# Reviewing a minibinder against a halobacterial UspA domain

The target is a UspA domain protein from Halobacteria, a member of the universal stress protein family, and the sequence used may be just one domain of it. The binding site combines an exposed strand with neighbouring loops and helices that carry many acidic residues and a few basic ones.

Target sequence: MYDSILIPTDGSEQARRAMYHGIGIANAFDATVHALYVIETKAHYIFTSAGHDPGELEEYRDYGERVVTEVVDEAAEEGLSAVGSVRTGSVAQEITDYVDEKDIDGIVMATRGRTELGDYITGTTAEKVVRTADAPVTTIRHRG

Starting minibinder, 86 residues: MKLNSEQVLIYRYYYSEEEEKRVRKKAAELIKKLKKYEGVAVSEFPPYSPPDPDNPNTYGRVLVFVKKDSKKKEEIIKIAKEIFEQ

The two are predicted to dock like this:
Amino acid sequence: MYDSILIPTDGSEQARRAMYHGIGIANAFDATVHALYVIETKAHYIFTSAGHDPGELEEYRDYGERVVTEVVDEAAEEGLSAVGSVRTGSVAQEITDYVDEKDIDGIVMATRGRTELGDYITGTTAEKVVRTADAPVTTIRHRG
Amino acid sequence: MKLNSEQVLIYRYYYSEEEEKRVRKKAAELIKKLKKYEGVAVSEFPPYSPPDPDNPNTYGRVLVFVKKDSKKKEEIIKIAKEIFEQ
């Protein structure tokens, strides 16, 4: 029984397909849909960010807001309540923390994704989430 | 939010670790109280560090949206204000 389902997303086509699957599960259980986009911070940029390009950070933030809003809009069209969040940090760690903070009952995510920004969910990200999250993980895999 | 919803609350906050922790706790409380309502969306967006006072979208934001045809709009607004504008 699911009351809350988390759909981590990077805006890739693979993540979008996982989104539709996750919304389908949420619809079957009348669960709240949570969308999360994580801006992956690089440790050396954090400590040396005096030369950090403000336009680059704004672009990632704006992208993340658009991506989670897409998931929220799709869930709302199905009549579901939704939460969209943008965070910064390590992708796997922020997903794990979110599960604990929001009492997430299940995670639906892609195993790989690639975006026009070059960022993507890697296989190691999904593996870490499966090992560390306190909720069941459904991974969505596509050939290609 | 583009489709069939109305923004009924926006809470903005200036970046600090202490303020971010407080706002996340309030947002979690809000989400729990709104769980029984249909057609509700909550968005949590982090601040820039530092935020630009000439661009309010660079502040941290918690946004609450309700479907335009919701009969529970005023009740939802009351809950959100009690948590964030107390």

All structures are computed, and each gain or loss reflects how a prediction rates the variant's interface, not a measurement. Each variant is made from the best design so far, called the parent, and compared with it.

In the starting model, binder V40, V42 and E44 on the second strand pair through their backbones with target A82, G84 and V86. The binder's first helix rests I31 against target V83 and K102, while binder F45 lies against target E65, V68 and V86.

## Contacts with the target's helices

Binder mutation R61E gives a large predicted loss. In the parent, this third-strand arginine forms a salt bridge with target E65, although it also sits near the target's own R61. Glutamate could relieve that repulsion, but it would replace the salt bridge with a pair of facing acids. The variant cannot be placed reliably on the target, so this explanation is an inference.

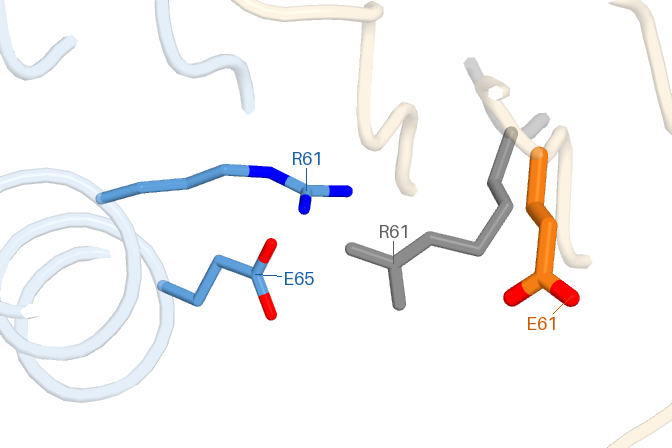
Binder R61E is overlaid on the parent's pose, with the old side chain in gray, the new one in orange, and target R61 and E65 in blue. Only one of the repeated predictions is pictured each time, with dashes for its possible hydrogen bonds; the description keeps to bonds found in a majority of the models.

M1I+Y59F also brings a large predicted loss. Both are loop positions with only glancing contacts, binder M1 with target V72 and D73, and binder Y59 with target R61. The mutations introduce a branched side chain and remove a hydroxyl, and no dependable binding arrangement emerges. Such light contacts do not explain the loss, and neither mutation can be singled out.

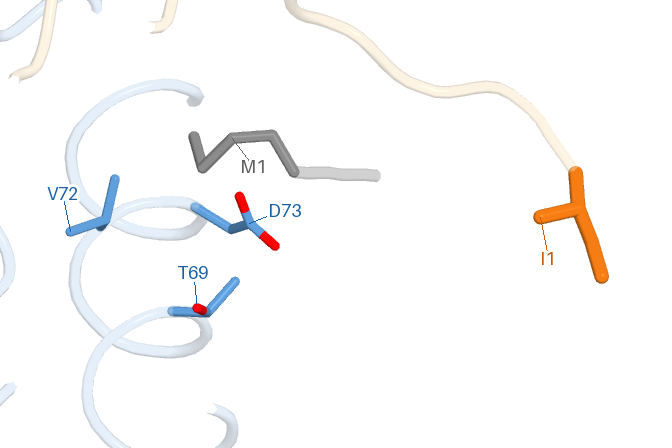
Binder M1I is overlaid on the parent's pose beside target T69, V72 and D73.

For A27Q+T58G, the predicted loss is again large. Binder A27, in the first helix, only brushes target K102, and binder loop residue T58 does the same to target R61. Glutamine needs more room and glycine may loosen the loop, but the variant's placement is too uncertain to support either explanation. The starting design remains the parent.

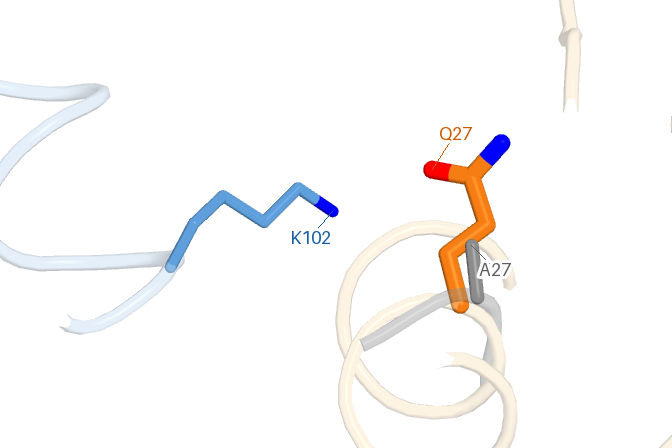
Binder A27Q is superimposed on the parent's pose near target K102.

## The paired strand and the loop leading into it

E38K produces a predicted gain and becomes the parent. The original glutamate, in the loop before the binder's second strand, sits close to the like charge of target D30. Lysine forms a salt bridge there, and turning repulsion into attraction is the likely benefit. The binder's N-terminus also picks up contacts: its M1 meets target E70, its L3 meets target T69, and its N4 makes a backbone hydrogen bond to target D73.

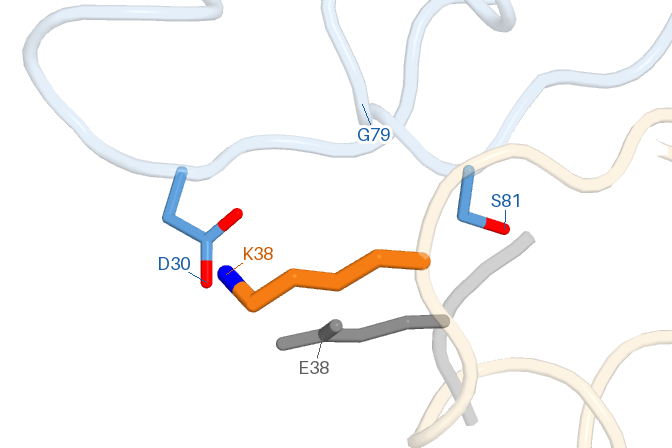
Binder E38K is shown with target D30, G79 and S81.

A large predicted loss follows from G39K+E44T. In the parent, the backbone of binder G39 hydrogen-bonds to those of target G79 and L80, and binder E44 pairs with target G84. Lysine adds bulk and charge to the loop, while threonine puts a short, neutral side chain on the strand. The model finds no convincing complex, and the pair does not reveal which mutation is responsible.

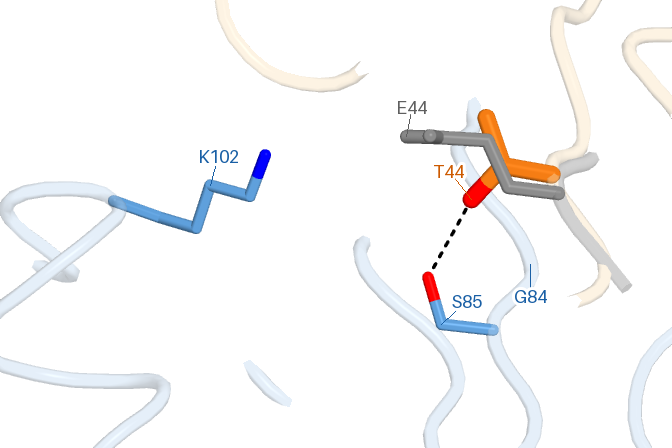
Binder E44T is shown with target G84, S85 and K102.

M1Y+E44Q likewise comes out as a large predicted loss. Binder M1 touches target E70 in the parent, and tyrosine puts a rigid ring in its place. Glutamine keeps roughly the shape of binder E44 and could make the same backbone bond to target G84, yet the binder's position becomes uncertain. This variant and the previous one both remove the charge at position 44, which suggests that it matters, though each carries a second mutation.

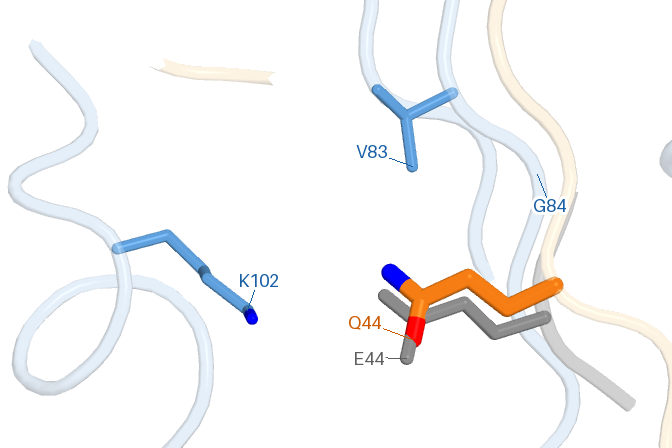
Binder E44Q appears alongside target V83, G84 and K102.

## The surfaces flanking the strand

I31F leads to a predicted loss. This position in the binder's first helix rests on target V83 with either side chain. What disappears is nearby backbone bonding, from binder G39 to target G79 and L80 and from binder V40 to target L80. The larger ring may keep its own hydrophobic contact at the cost of displacing the loop and the start of the strand.

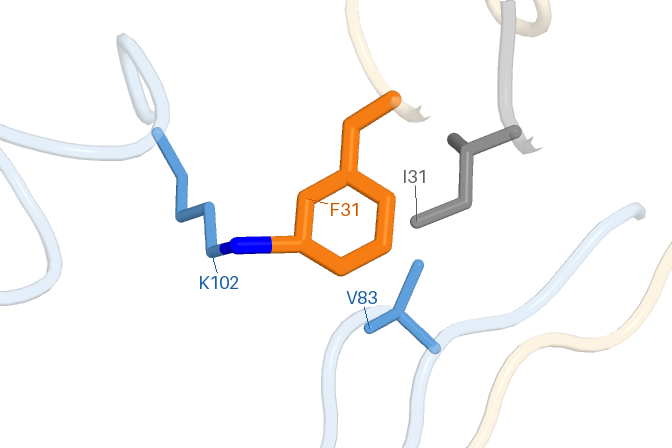
Binder I31F is shown with target V83 and K102.

Y37F leaves predicted binding essentially unchanged and is not carried forward. This binder loop residue only grazes target S81, whether it is tyrosine or phenylalanine. The hydroxyl that distinguishes them appears to contribute little.

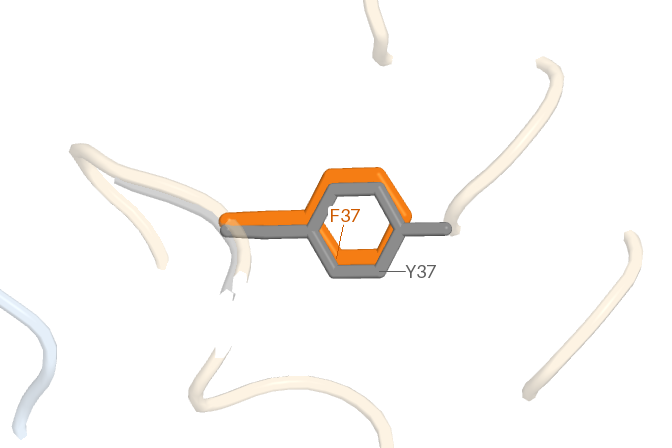
Binder Y37F is shown with no target residue close enough to draw.

With K67L, the prediction is a large loss. Binder K67, on the third strand, lies against target E77, and the leucine variant has no well-defined placement. A positive side chain plausibly suits that acidic neighbour better than a hydrophobic one, although the parent shows no salt bridge between them and this contact may not be the whole explanation.

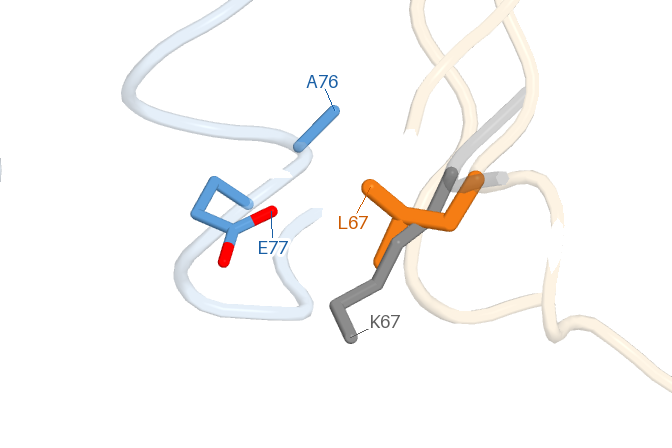
Binder K67L is overlaid on the parent's pose beside target A76 and E77.

G39W makes no appreciable difference to predicted binding. The backbone bonds from binder G39 to target G79 and L80 give way to tryptophan packing against target G79 and a backbone hydrogen bond to target S81. Elsewhere, binder M1 moves from target E70 to V72, binder L3 moves from target T69 to E77, binder R24 meets target R87, and binder N4 loses its bond to target D73. These exchanges seem to balance, so position 39 can accommodate a large residue, but the parent keeps glycine.

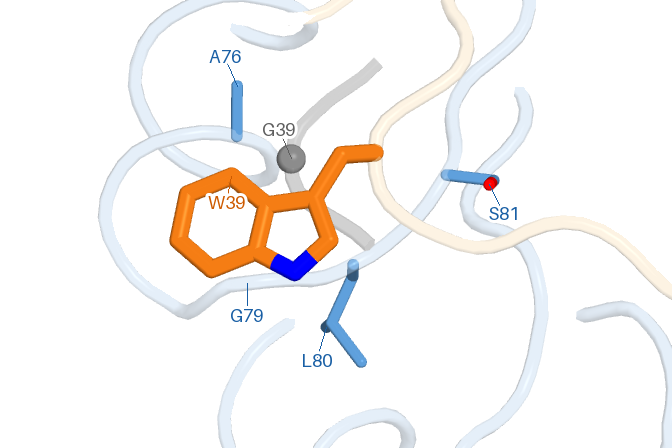
Binder G39W is shown with target A76, G79, L80 and S81.

I31L+F45H results in a large predicted loss. In the parent, binder I31 contacts target V83, while binder F45 on the second strand covers target E65, V68 and V86. Leucine changes the shape of the first contact, and histidine brings a smaller, more polar ring to the valines at the second. Either could weaken hydrophobic packing, but there is no trustworthy model of the variant complex and the effects cannot be separated.

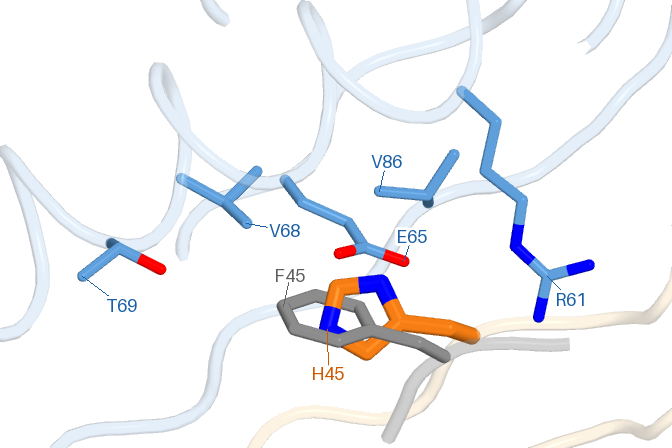
Binder F45H is shown among target R61, E65, V68, T69 and V86.

## Along the strand and its adjoining loops

G39N+S49E yields a predicted gain, and both mutations join E38K in the parent. Binder N39 makes a backbone hydrogen bond to target S81 in place of glycine's bonds to target G79 and L80. In the loop beyond the strand, binder S49 hardly reaches target R61, whereas the longer, negative E49 packs against it and forms a salt bridge.

The binder also shifts. Its R24 gains contact with target R87, its I31 with target K102, and its V40 with target S81, while its M1 and L3 give up packing against target E70, T69 and D73. The salt bridge is a plausible contributor, but the gain belongs to the pair of mutations.

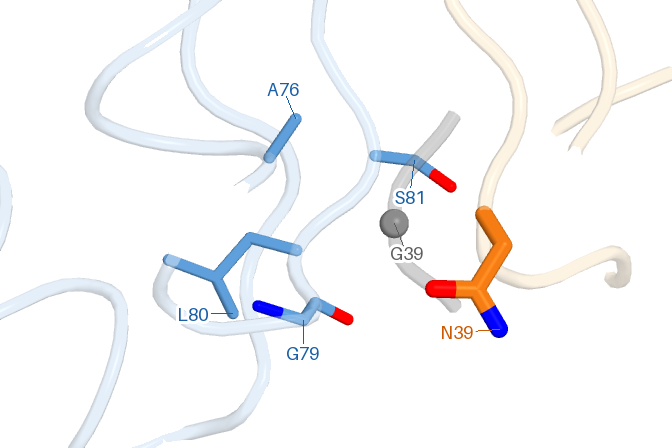
Binder G39N appears beside target A76, G79, L80 and S81.

A further predicted gain comes with V42I+S43L, which becomes the parent. Binder I42 retains valine's backbone pairing with target A82 and G84 and its packing against target V83. Binder L43 rests against target G84, which serine only skimmed. Binder N39 also gains contact with target G79, while binder F45 loses contact with target V68. Larger hydrophobic side chains may fill the space along the paired strands better, though neither mutation is tested alone.

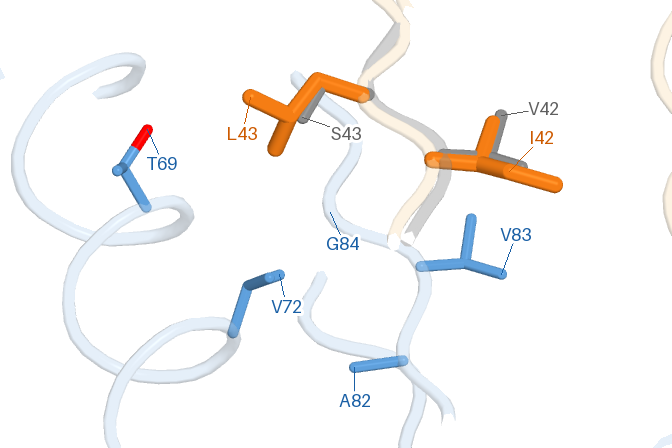
Binder V42I+S43L is shown with target T69, V72, A82, V83 and G84.

P46D causes a large predicted loss. Just past the second strand, binder P46 sits against target V86 and makes a backbone hydrogen bond to target R61. Aspartate might seem a good partner for that arginine, but the variant settles into no reliable position. Proline's nonpolar ring and restricted backbone probably suit this spot better than a charge next to valine.

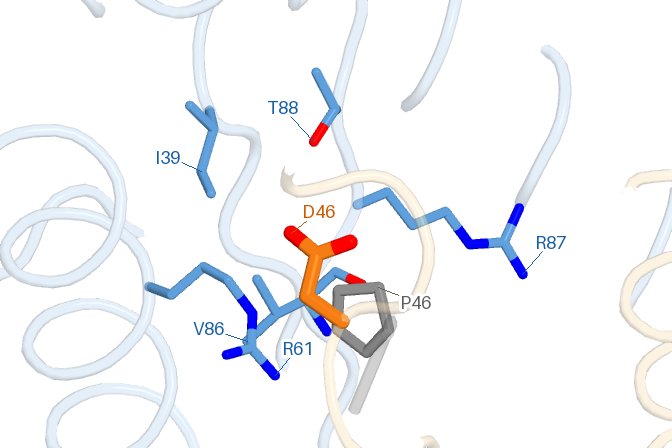
Binder P46D is overlaid on the parent's pose with target I39, R61, V86, R87 and T88.

E44I, too, is a large predicted loss. In this parent, binder E44 pairs with the backbone of target G84 and V86, packs against and hydrogen-bonds to target S85, and forms a salt bridge with target K102. Isoleucine generally suits strands, but its side chain can make neither a hydrogen bond nor a salt bridge, and the modelled complex becomes unreliable. This single mutation shows that the position matters, and a need for negative charge would also fit the variants containing E44T and E44Q.

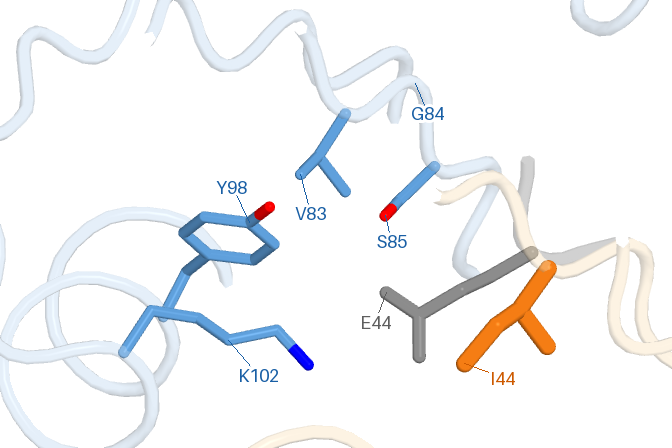
Binder E44I is superimposed on the parent's pose with target V83, G84, S85, Y98 and K102.

Repeated on this parent, Y37F is again about neutral for predicted binding, and tyrosine stays. Binder position 37 now makes a backbone hydrogen bond to target S81 with either residue, consistent with a contact that does not need the hydroxyl.

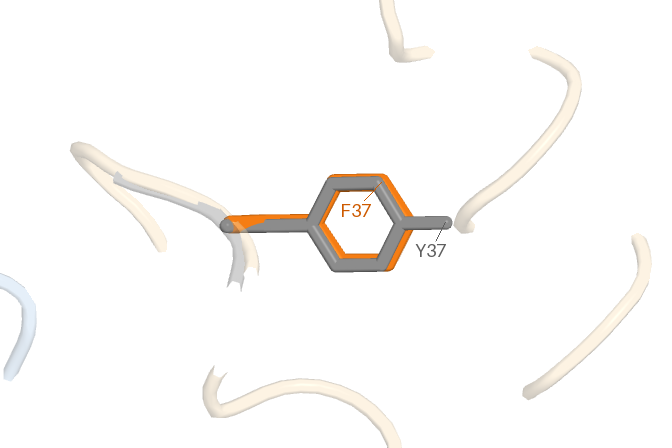
Binder Y37F is shown on its own, with no target residue near enough to include.

## The interface as a whole

The best design carries E38K+G39N+V42I+S43L+S49E. It shows a large predicted gain over the start, and its interface is modelled with confidence.

Final sequence: MKLNSEQVLIYRYYYSEEEEKRVRKKAAELIKKLKKYKNVAILEFPPYEPPDPDNPNTYGRVLVFVKKDSKKKEEIIKIAKEIFEQ

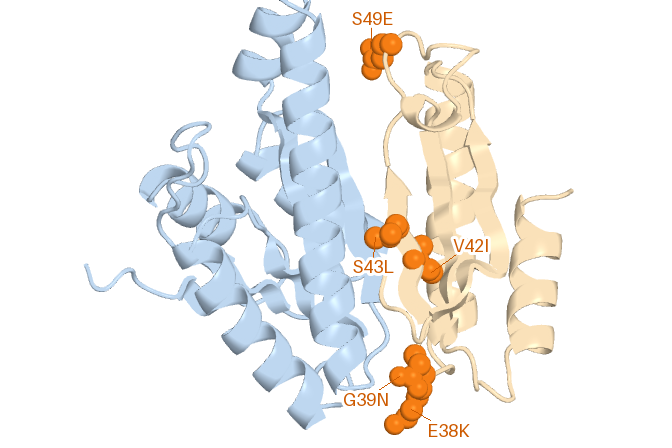
The whole final complex is shown with the target in pale blue, the binder in pale orange, and side chains that differ from the start as orange spheres.

The predictions favor a binder whose strand, at positions 40, 42 and 44, pairs with target A82, G84 and V86, with nonpolar packing around it. In the best design, binder I31 and I42 cover target V83, binder L43 meets target G84, and binder F45 and P46 cover target V86. The evidence for binder positions 42, 43 and 45 comes only from paired mutations.

Around that core, the predictions favor complementary charges: binder K38 for target D30, binder E44 for target K102, and binder R61 for target E65. Glutamate at binder position 49 is less certain, since it arrives together with N39 and its salt bridge to target R61 is not among the final model's contacts. There is some latitude near target S81, where binder position 37 accepts tyrosine or phenylalanine and position 39 accommodates glycine, tryptophan or asparagine.

On the binder, the predictions argue against an acid facing target D30 or E65, removing the charge at position 44, replacing P46 with aspartate or K67 with leucine, and enlarging I31 to phenylalanine.